# Substitutions in a minibinder against dehydrogenase/reductase SDR family member 6

The starting design is a helical, 94-residue minibinder that sits against loops and helices of its target, dehydrogenase/reductase SDR family member 6. All structures and changes in binding described here are computed, not measured.

Target sequence: MGRLDGKVIVLSAAAQGIGRAAAIAFAKEGAQVIATDVNEMKLKELEAYKGIQTRVLDVTKKDQIENLCKEIDRIDVLFNVAGFVHHGTILDCTEADWDFTMNVNVRSMYFMIKTFLPKMLAQKSGNIINMSSVASSIKGVVNRCVYSTSKAAVIGLTKSVASDFIDQGIRCNCICPGTVDTPSLRERIQARPDPEQALKDFLARQRTGRMATAEEVAHLCVYLASDESAYVTGNEHIIDGGWSL

Starting design: REERKRREYKKLLKEADELPDLIKSLFRSILKGHGLDVTTLYYYINAIDDLDYLYGLAMKFYDKAKKIGLEEAVKQFELLAEVVERKRERRRRR

A model of the two together, with the target as the first chain:
Amino acid sequence: MGRLDGKVIVLSAAAQGIGRAAAIAFAKEGAQVIATDVNEMKLKELEAYKGIQTRVLDVTKKDQIENLCKEIDRIDVLFNVAGFVHHGTILDCTEADWDFTMNVNVRSMYFMIKTFLPKMLAQKSGNIINMSSVASSIKGVVNRCVYSTSKAAVIGLTKSVASDFIDQGIRCNCICPGTVDTPSLRERIQARPDPEQALKDFLARQRTGRMATAEEVAHLCVYLASDESAYVTGNEHIIDGGWSL
Amino acid sequence: REERKRREYKKLLKEADELPDLIKSLFRSILKGHGLDVTTLYYYINAIDDLDYLYGLAMKFYDKAKKIGLEEAVKQFELLAEVVERKRERRRRR
């Protein structure tokens, strides 16, 4: 039997990267996975995996989240992965950049939690996992002003939900990765003026000399989604190869 | 010749500065090589109402970036235009 047998899991940003690796790992462990993303083409690739069904979802659109929730009878785990990385200092960031980043990285999780939490409370059981970052209240990272602000807000949101609902059977945690080797990151590196130097810069963050794989992060996701972590709640879970030390 | 390329790049970046705030952010990110994945492009496009305007700008900047030799920016403007056109076609069929 798998570590997630019989669990119904809803996750965002499942089309690629950490979300994709987690969706596959959840299904491999016996979960019924409802994988969502805004990128329909890439998302449909997941339908090849037993136990995964897909839904196109823009997590910034409240009505789409509400409609999805109406289609789901029960939910054991909500995994909020969607995020956007703005590059810049406070002087580079416009009000539009601020609003866009906060909308994608923070308000989306607020909408998702607010919409699904009543269903979890009726079940007297629920587990929420939010994707934060080391670039947050954990560590100052250059050219990440609004990004780090948003990811620190995710940590606050996580602790608030955990504290308010712990005695009603709800757990809420967040994951704080360092640098993870994903197709998205590789595309971003190749788009830099000097890709070789950009790669060196990303590798230098980790004192281990390498980036994490998305699968390595997915192992932590499976643990946090499972009953094995029943005593774990309200925390930021750093997985960064020692970058924040 | 590198001096000419830098001058043309700065001119194009300044042209992007005159765009509406969200479009400006998107186009500057592409030109500066900050790198955007397809999912991020979808979020930007979903937040922009005038897709005809956006498509025209993407093609305009594609052409200019190509003349300058900004290879990665060219790829990203091409991808942006492709995703925008796909969404424009869906709207026409409604």

Binder helix 3 supplies much of the interface: T40 and Y44 rest on target F84, Y42 and Y43 meet target V38, and N46 hydrogen-bonds to target D58. On helix 2, L22 touches target F100 and S25 hydrogen-bonds to target D97. Between these helices, H34 meets target H87 and D37 bonds to target Q16 and S184. From helix 5, E72 reaches target A191 and R90 pairs with target E40.

Residues belong to the binder unless marked as the target's. Each design is made from the baseline, the best design so far.

## T40I

T40, on helix 3, lies against target F84. Replacing it with isoleucine is predicted to be helpful, and this becomes the baseline. I40 keeps the contact, while D21 eases away from target A96. A larger, wholly nonpolar side chain probably suits the aromatic ring better.

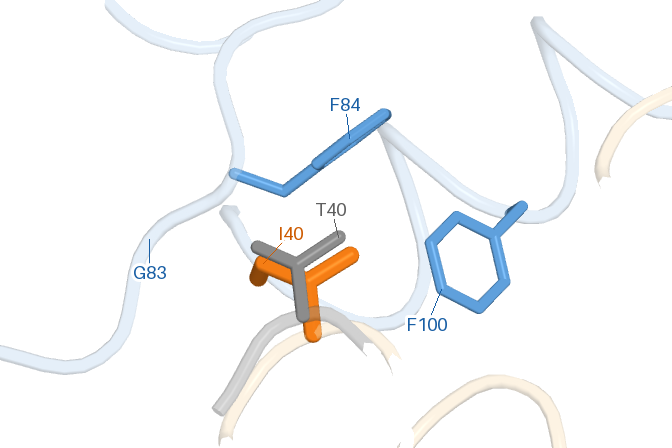
T40I beside target G83, F84 and F100, with the old side chain gray, the new one orange and target residues blue. In every panel, a dashed line is a polar contact in that particular model; only those that persist from model to model count as bonds in the text.

## D37S, I40V, N46D and R86L

Binder D37 bonds to target Q16, I40 touches target F84, N46 bonds to target D58 and K61, and R86 grazes target M41. The design comes out far behind in the prediction and is dropped. S37 loses the hydrogen bond, and D46, despite a salt bridge to target K61, puts negative charge beside target D58. Either could contribute, but neither is tested alone.

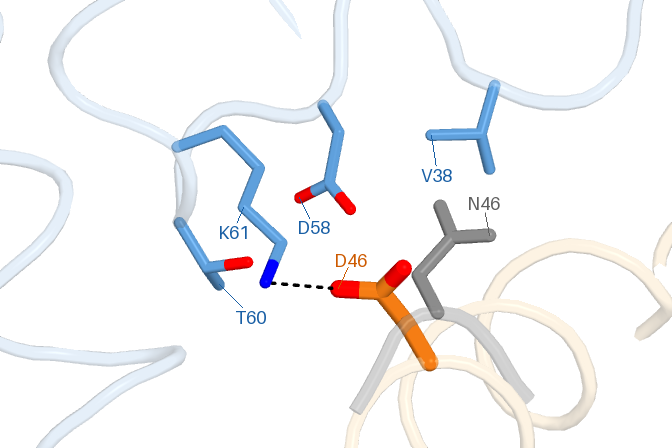
N46D with target V38, D58, T60 and K61.

## H34M, D37L, I40T and R86S

Loop residues H34 and D37 contact target H87 and Q16, I40 meets target F84, and R86 skims target M41. The calculation strongly disfavors this set, so the baseline stays. L37 leans on target S184 but cannot make aspartate's hydrogen bond, and E72 and R90 lose their contacts. Undoing T40I probably adds to the cost.

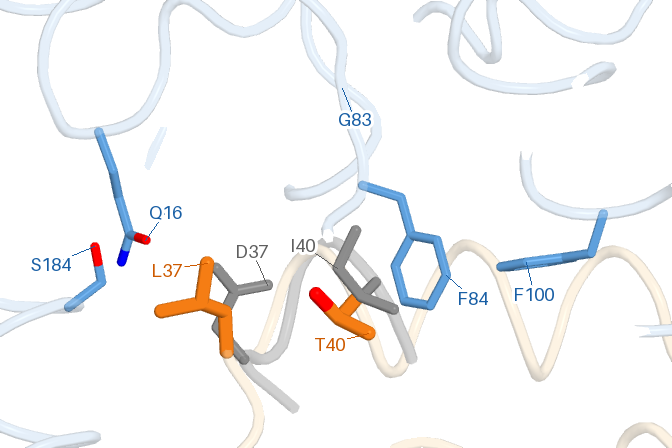
D37L and I40T with target Q16, G83, F84, F100 and S184.

## K10E

K10, on helix 1, makes no lasting contact with the target. Reversing its charge is predicted to be harmless but brings no gain, and it is not kept. E10 also lies away from the target, which likely explains the indifference.

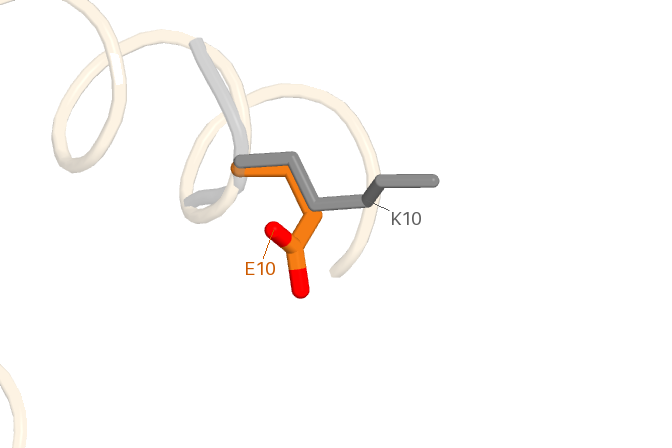
K10E, with no target residue close enough to draw.

## T39A

T39, on helix 3, presses against target V38. Alanine comes out ahead in the prediction and joins the baseline. It only brushes target D37 and V38, but binder V38 now meets target N39, and I40 reaches target F100. The helix may settle better, even though binder D37 approaches the like-charged target E187.

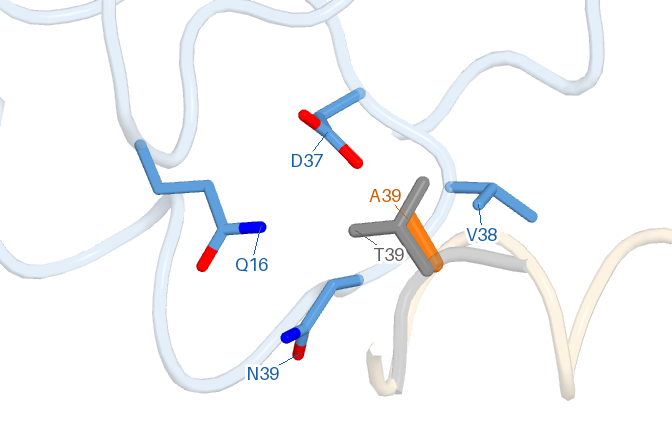
T39A with target Q16, D37, V38 and N39.

## M59K

M59 sits on helix 4, outside the interface. Lysine comes out level in the prediction and is not carried forward. It finds no partner on the target either.

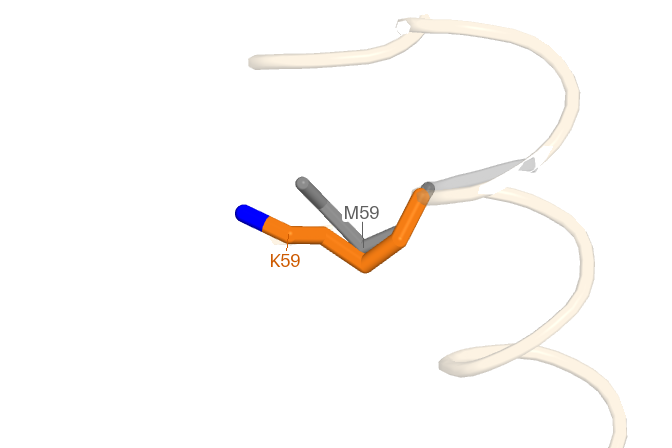
M59K, with no target residue near enough to show.

## S29Q

S29, on helix 2, has no consistent target contact. Glutamine is neither favored nor disfavored by the calculation, and the baseline keeps serine. The longer side chain just reaches target F84, H86 and D97, apparently too lightly to matter.

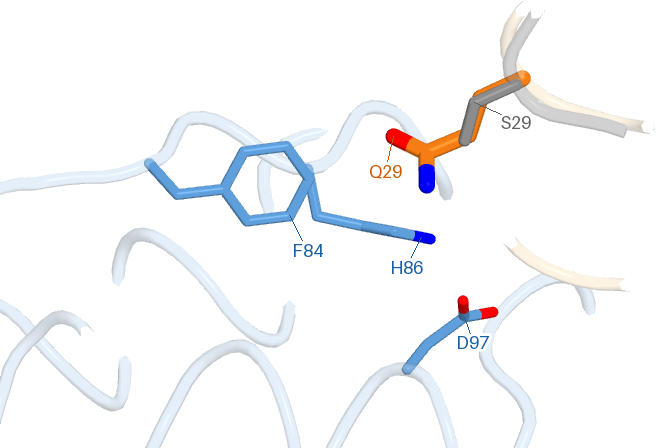
S29Q with target F84, H86 and D97.

## D21V

D21, on helix 2, only grazes target A96. Valine is predicted to be very harmful and is discarded. The binder can no longer be placed reliably on the target. So faint a contact does not explain this, though valine's poorer fit to helices may play a part.

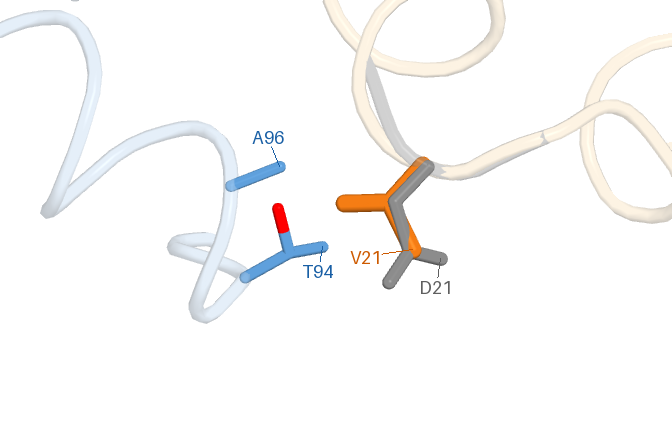
D21V laid onto the earlier design's pose, with target T94 and A96.

## S29Q, E72H and K75R

E72, on helix 5, rests on target A191, while S29 and K75 have no regular partners. The calculation favors the combination, and all three enter the baseline. H72 stays on target A191, R75 forms a salt bridge with target E187, and Q76 hydrogen-bonds to the same glutamate. L36 gains contact with target F84, and binder D37 no longer crowds target E187. Since S29Q alone makes no difference, the helix 5 pair is the likelier cause, perhaps by complementing the glutamate's charge.

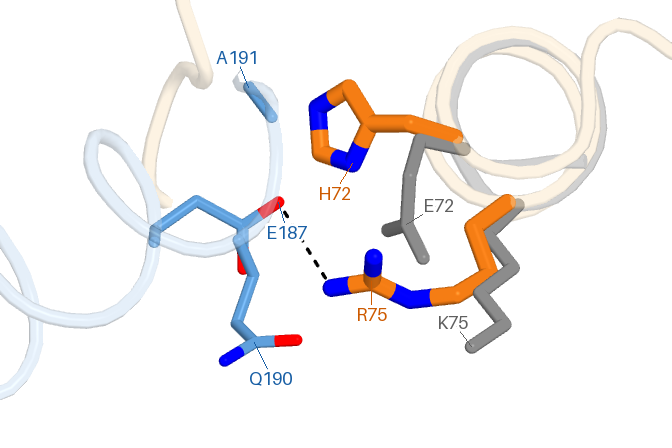
E72H and K75R with target E187, Q190 and A191.

## L22S, S25R, N46I and R90E

L22 touches target F100, S25 bonds to target D97, N46 bonds to target D58 and K61, and R90 pairs with target E40. This design falls far behind in the prediction and is set aside. No dependable binding arrangement emerges. Plausibly, serine sacrifices nonpolar packing, isoleucine lacks asparagine's hydrogen-bonding amide, and glutamate repels target E40, but this design cannot separate the effects.

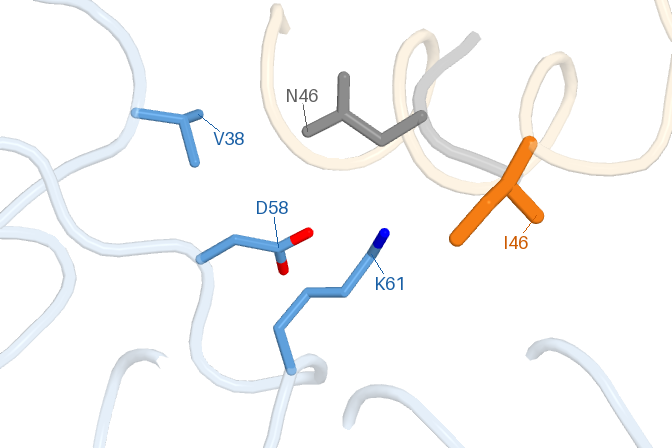
N46I with target V38, D58 and K61.

## S25R

Here only S25, the hydrogen-bond partner of target D97, changes. Arginine is strongly disfavored by the calculation, so serine stays. The binder's position again becomes uncertain, meaning this substitution could account for the previous result by itself. Although its charge complements aspartate, arginine is probably too bulky here.

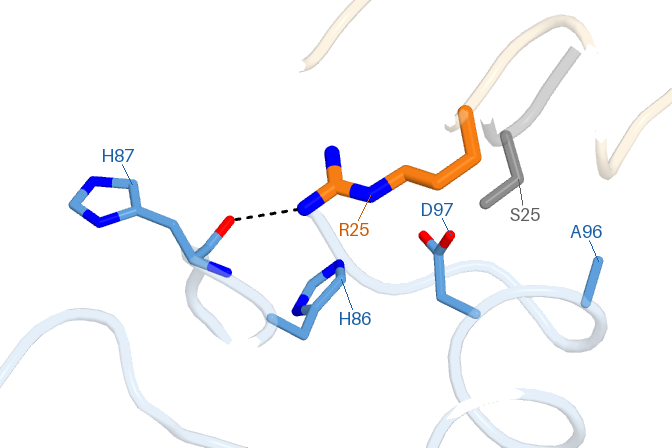
S25R with target H86, H87, A96 and D97.

## G35D, L36E and A39M

In the loop, G35 skims target E187, R188 and A191, and L36 lies on target F84. A39 brushes target D37 and V38. Together the substitutions are predicted to be very harmful, and none is kept. E36 forms a salt bridge with target R188 and M39 reaches target A13, but the hydrogen bonds from N46 to target K61 and from Q76 to target E187 disappear. The new contacts seem not to repay the lost bonds and leucine packing.

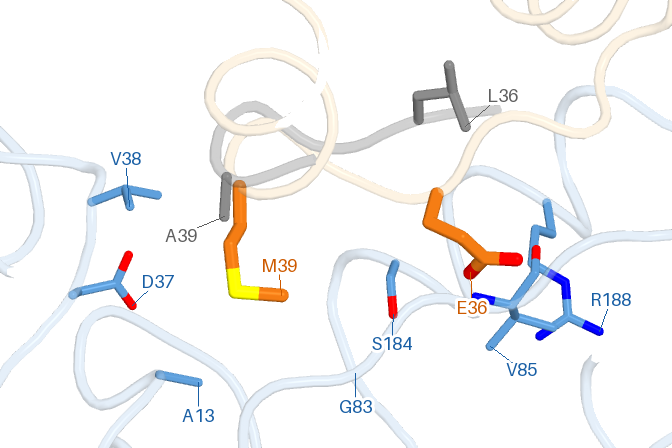
L36E and A39M with target A13, D37, V38, G83, V85, S184 and R188.

## S25V, Y42H, N46F and R75K

S25 bonds to target D97, Y42 covers target V38 and N39, N46 bonds to target D58 and K61, and R75 pairs with target E187. The result comes out far behind in the prediction, leaving the baseline unchanged. Its placement is too uncertain to read contacts from. Losing the polar side chains at 25 and 46 is one possible cause.

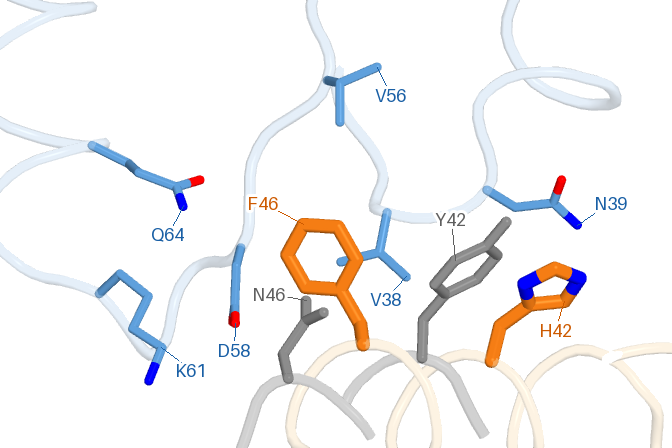
N46F and Y42H with target V38, N39, V56, D58, K61 and Q64.

## H34L

H34 sits in the loop against target H87. The calculation disfavors leucine, and histidine is retained. L34 still touches target H87, but L36 comes off target F84, suggesting that histidine helps hold the loop in shape.

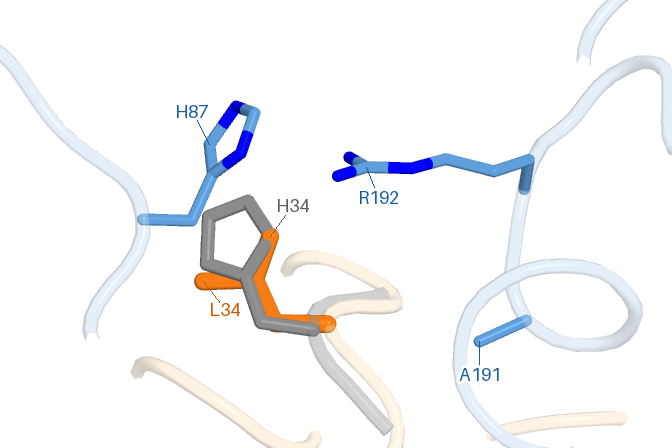
H34L with target H87, A191 and R192.

## V84A

V84, on helix 5, does not engage the target. Trimming it to alanine is predicted to be harmless, with no advantage, so the baseline stands. A84 likewise stays out of contact.

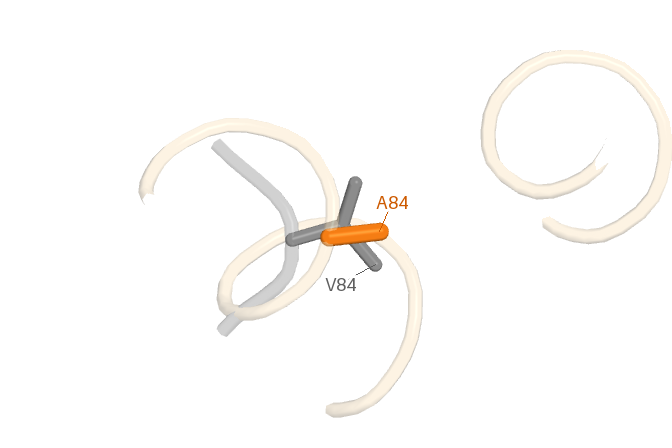
V84A, with no target residue within drawing range.

## A39N, I45V, V74A and V83I

A39 lightly touches target D37 and V38, whereas I45 on helix 3 and V74 and V83 on helix 5 have no lasting target contacts. The design comes out ahead in the prediction and becomes the baseline. Binder N39 hydrogen-bonds to target D37, and H72 to target E187. Meanwhile, binder D37 loses its bond to target S184, and binder V38 leaves target N39. Asparagine's new bond is an appealing explanation, but the other substitutions may adjust helix packing, and none is isolated.

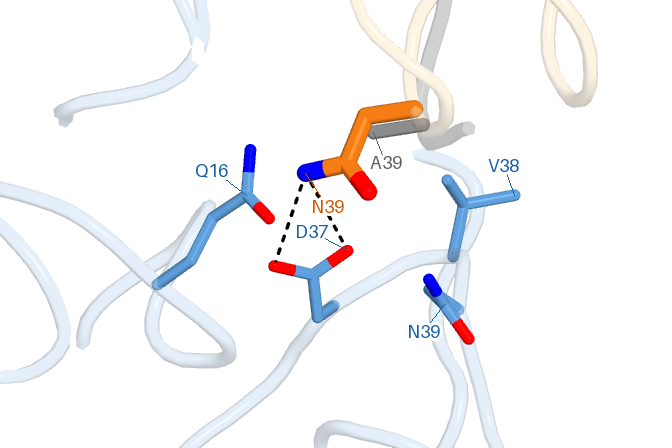
A39N with target Q16, D37, V38 and N39.

## The final design

The best design overall carries T40I, S29Q, E72H, K75R, I45V, V74A, V83I and, by way of alanine, T39N. It comes out far ahead of the start in the prediction, with a confidently modelled interface.

Final sequence: REERKRREYKKLLKEADELPDLIKSLFRQILKGHGLDVNILYYYVNAIDDLDYLYGLAMKFYDKAKKIGLEHAARQFELLAEIVERKRERRRRR

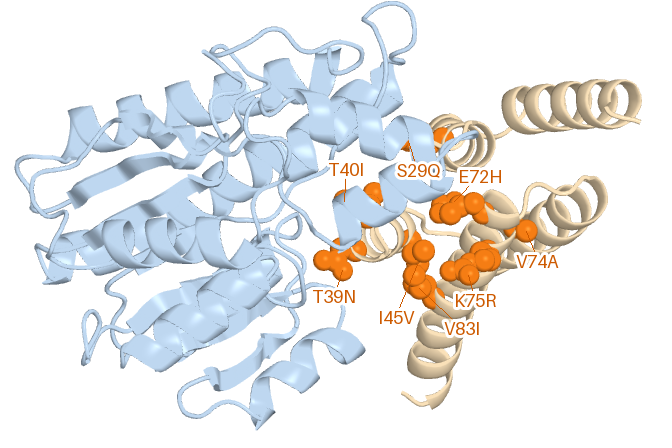
The whole final complex, with the target pale blue, the binder pale orange and side chains that differ from the start as orange spheres.

## What this target wants from a binder

The predictions favor a nonpolar center, with L36, I40, Y43 and Y44 covering the patch formed by target F84 and F100, and Y42 and Y43 against target V38. Around it they favor compact hydrogen-bonding side chains: S25 for target D97, binder D37 for target Q16, binder N39 for target D37, and N46 for target D58. At the edges, the favored design keeps H34 on target H87, offers H72 and Q76 to target E187, and pairs R90 with target E40.

Single substitutions argue against arginine at 25, valine at 21 and leucine at 34. Combined substitutions warn, less specifically, against acidic residues at 35, 36, 46 or 90 and nonpolar replacements for the hydrogen-bonding residues at 25, 37 and 46. The changes tried at 10, 59 and 84, away from the interface, leave predicted binding about the same.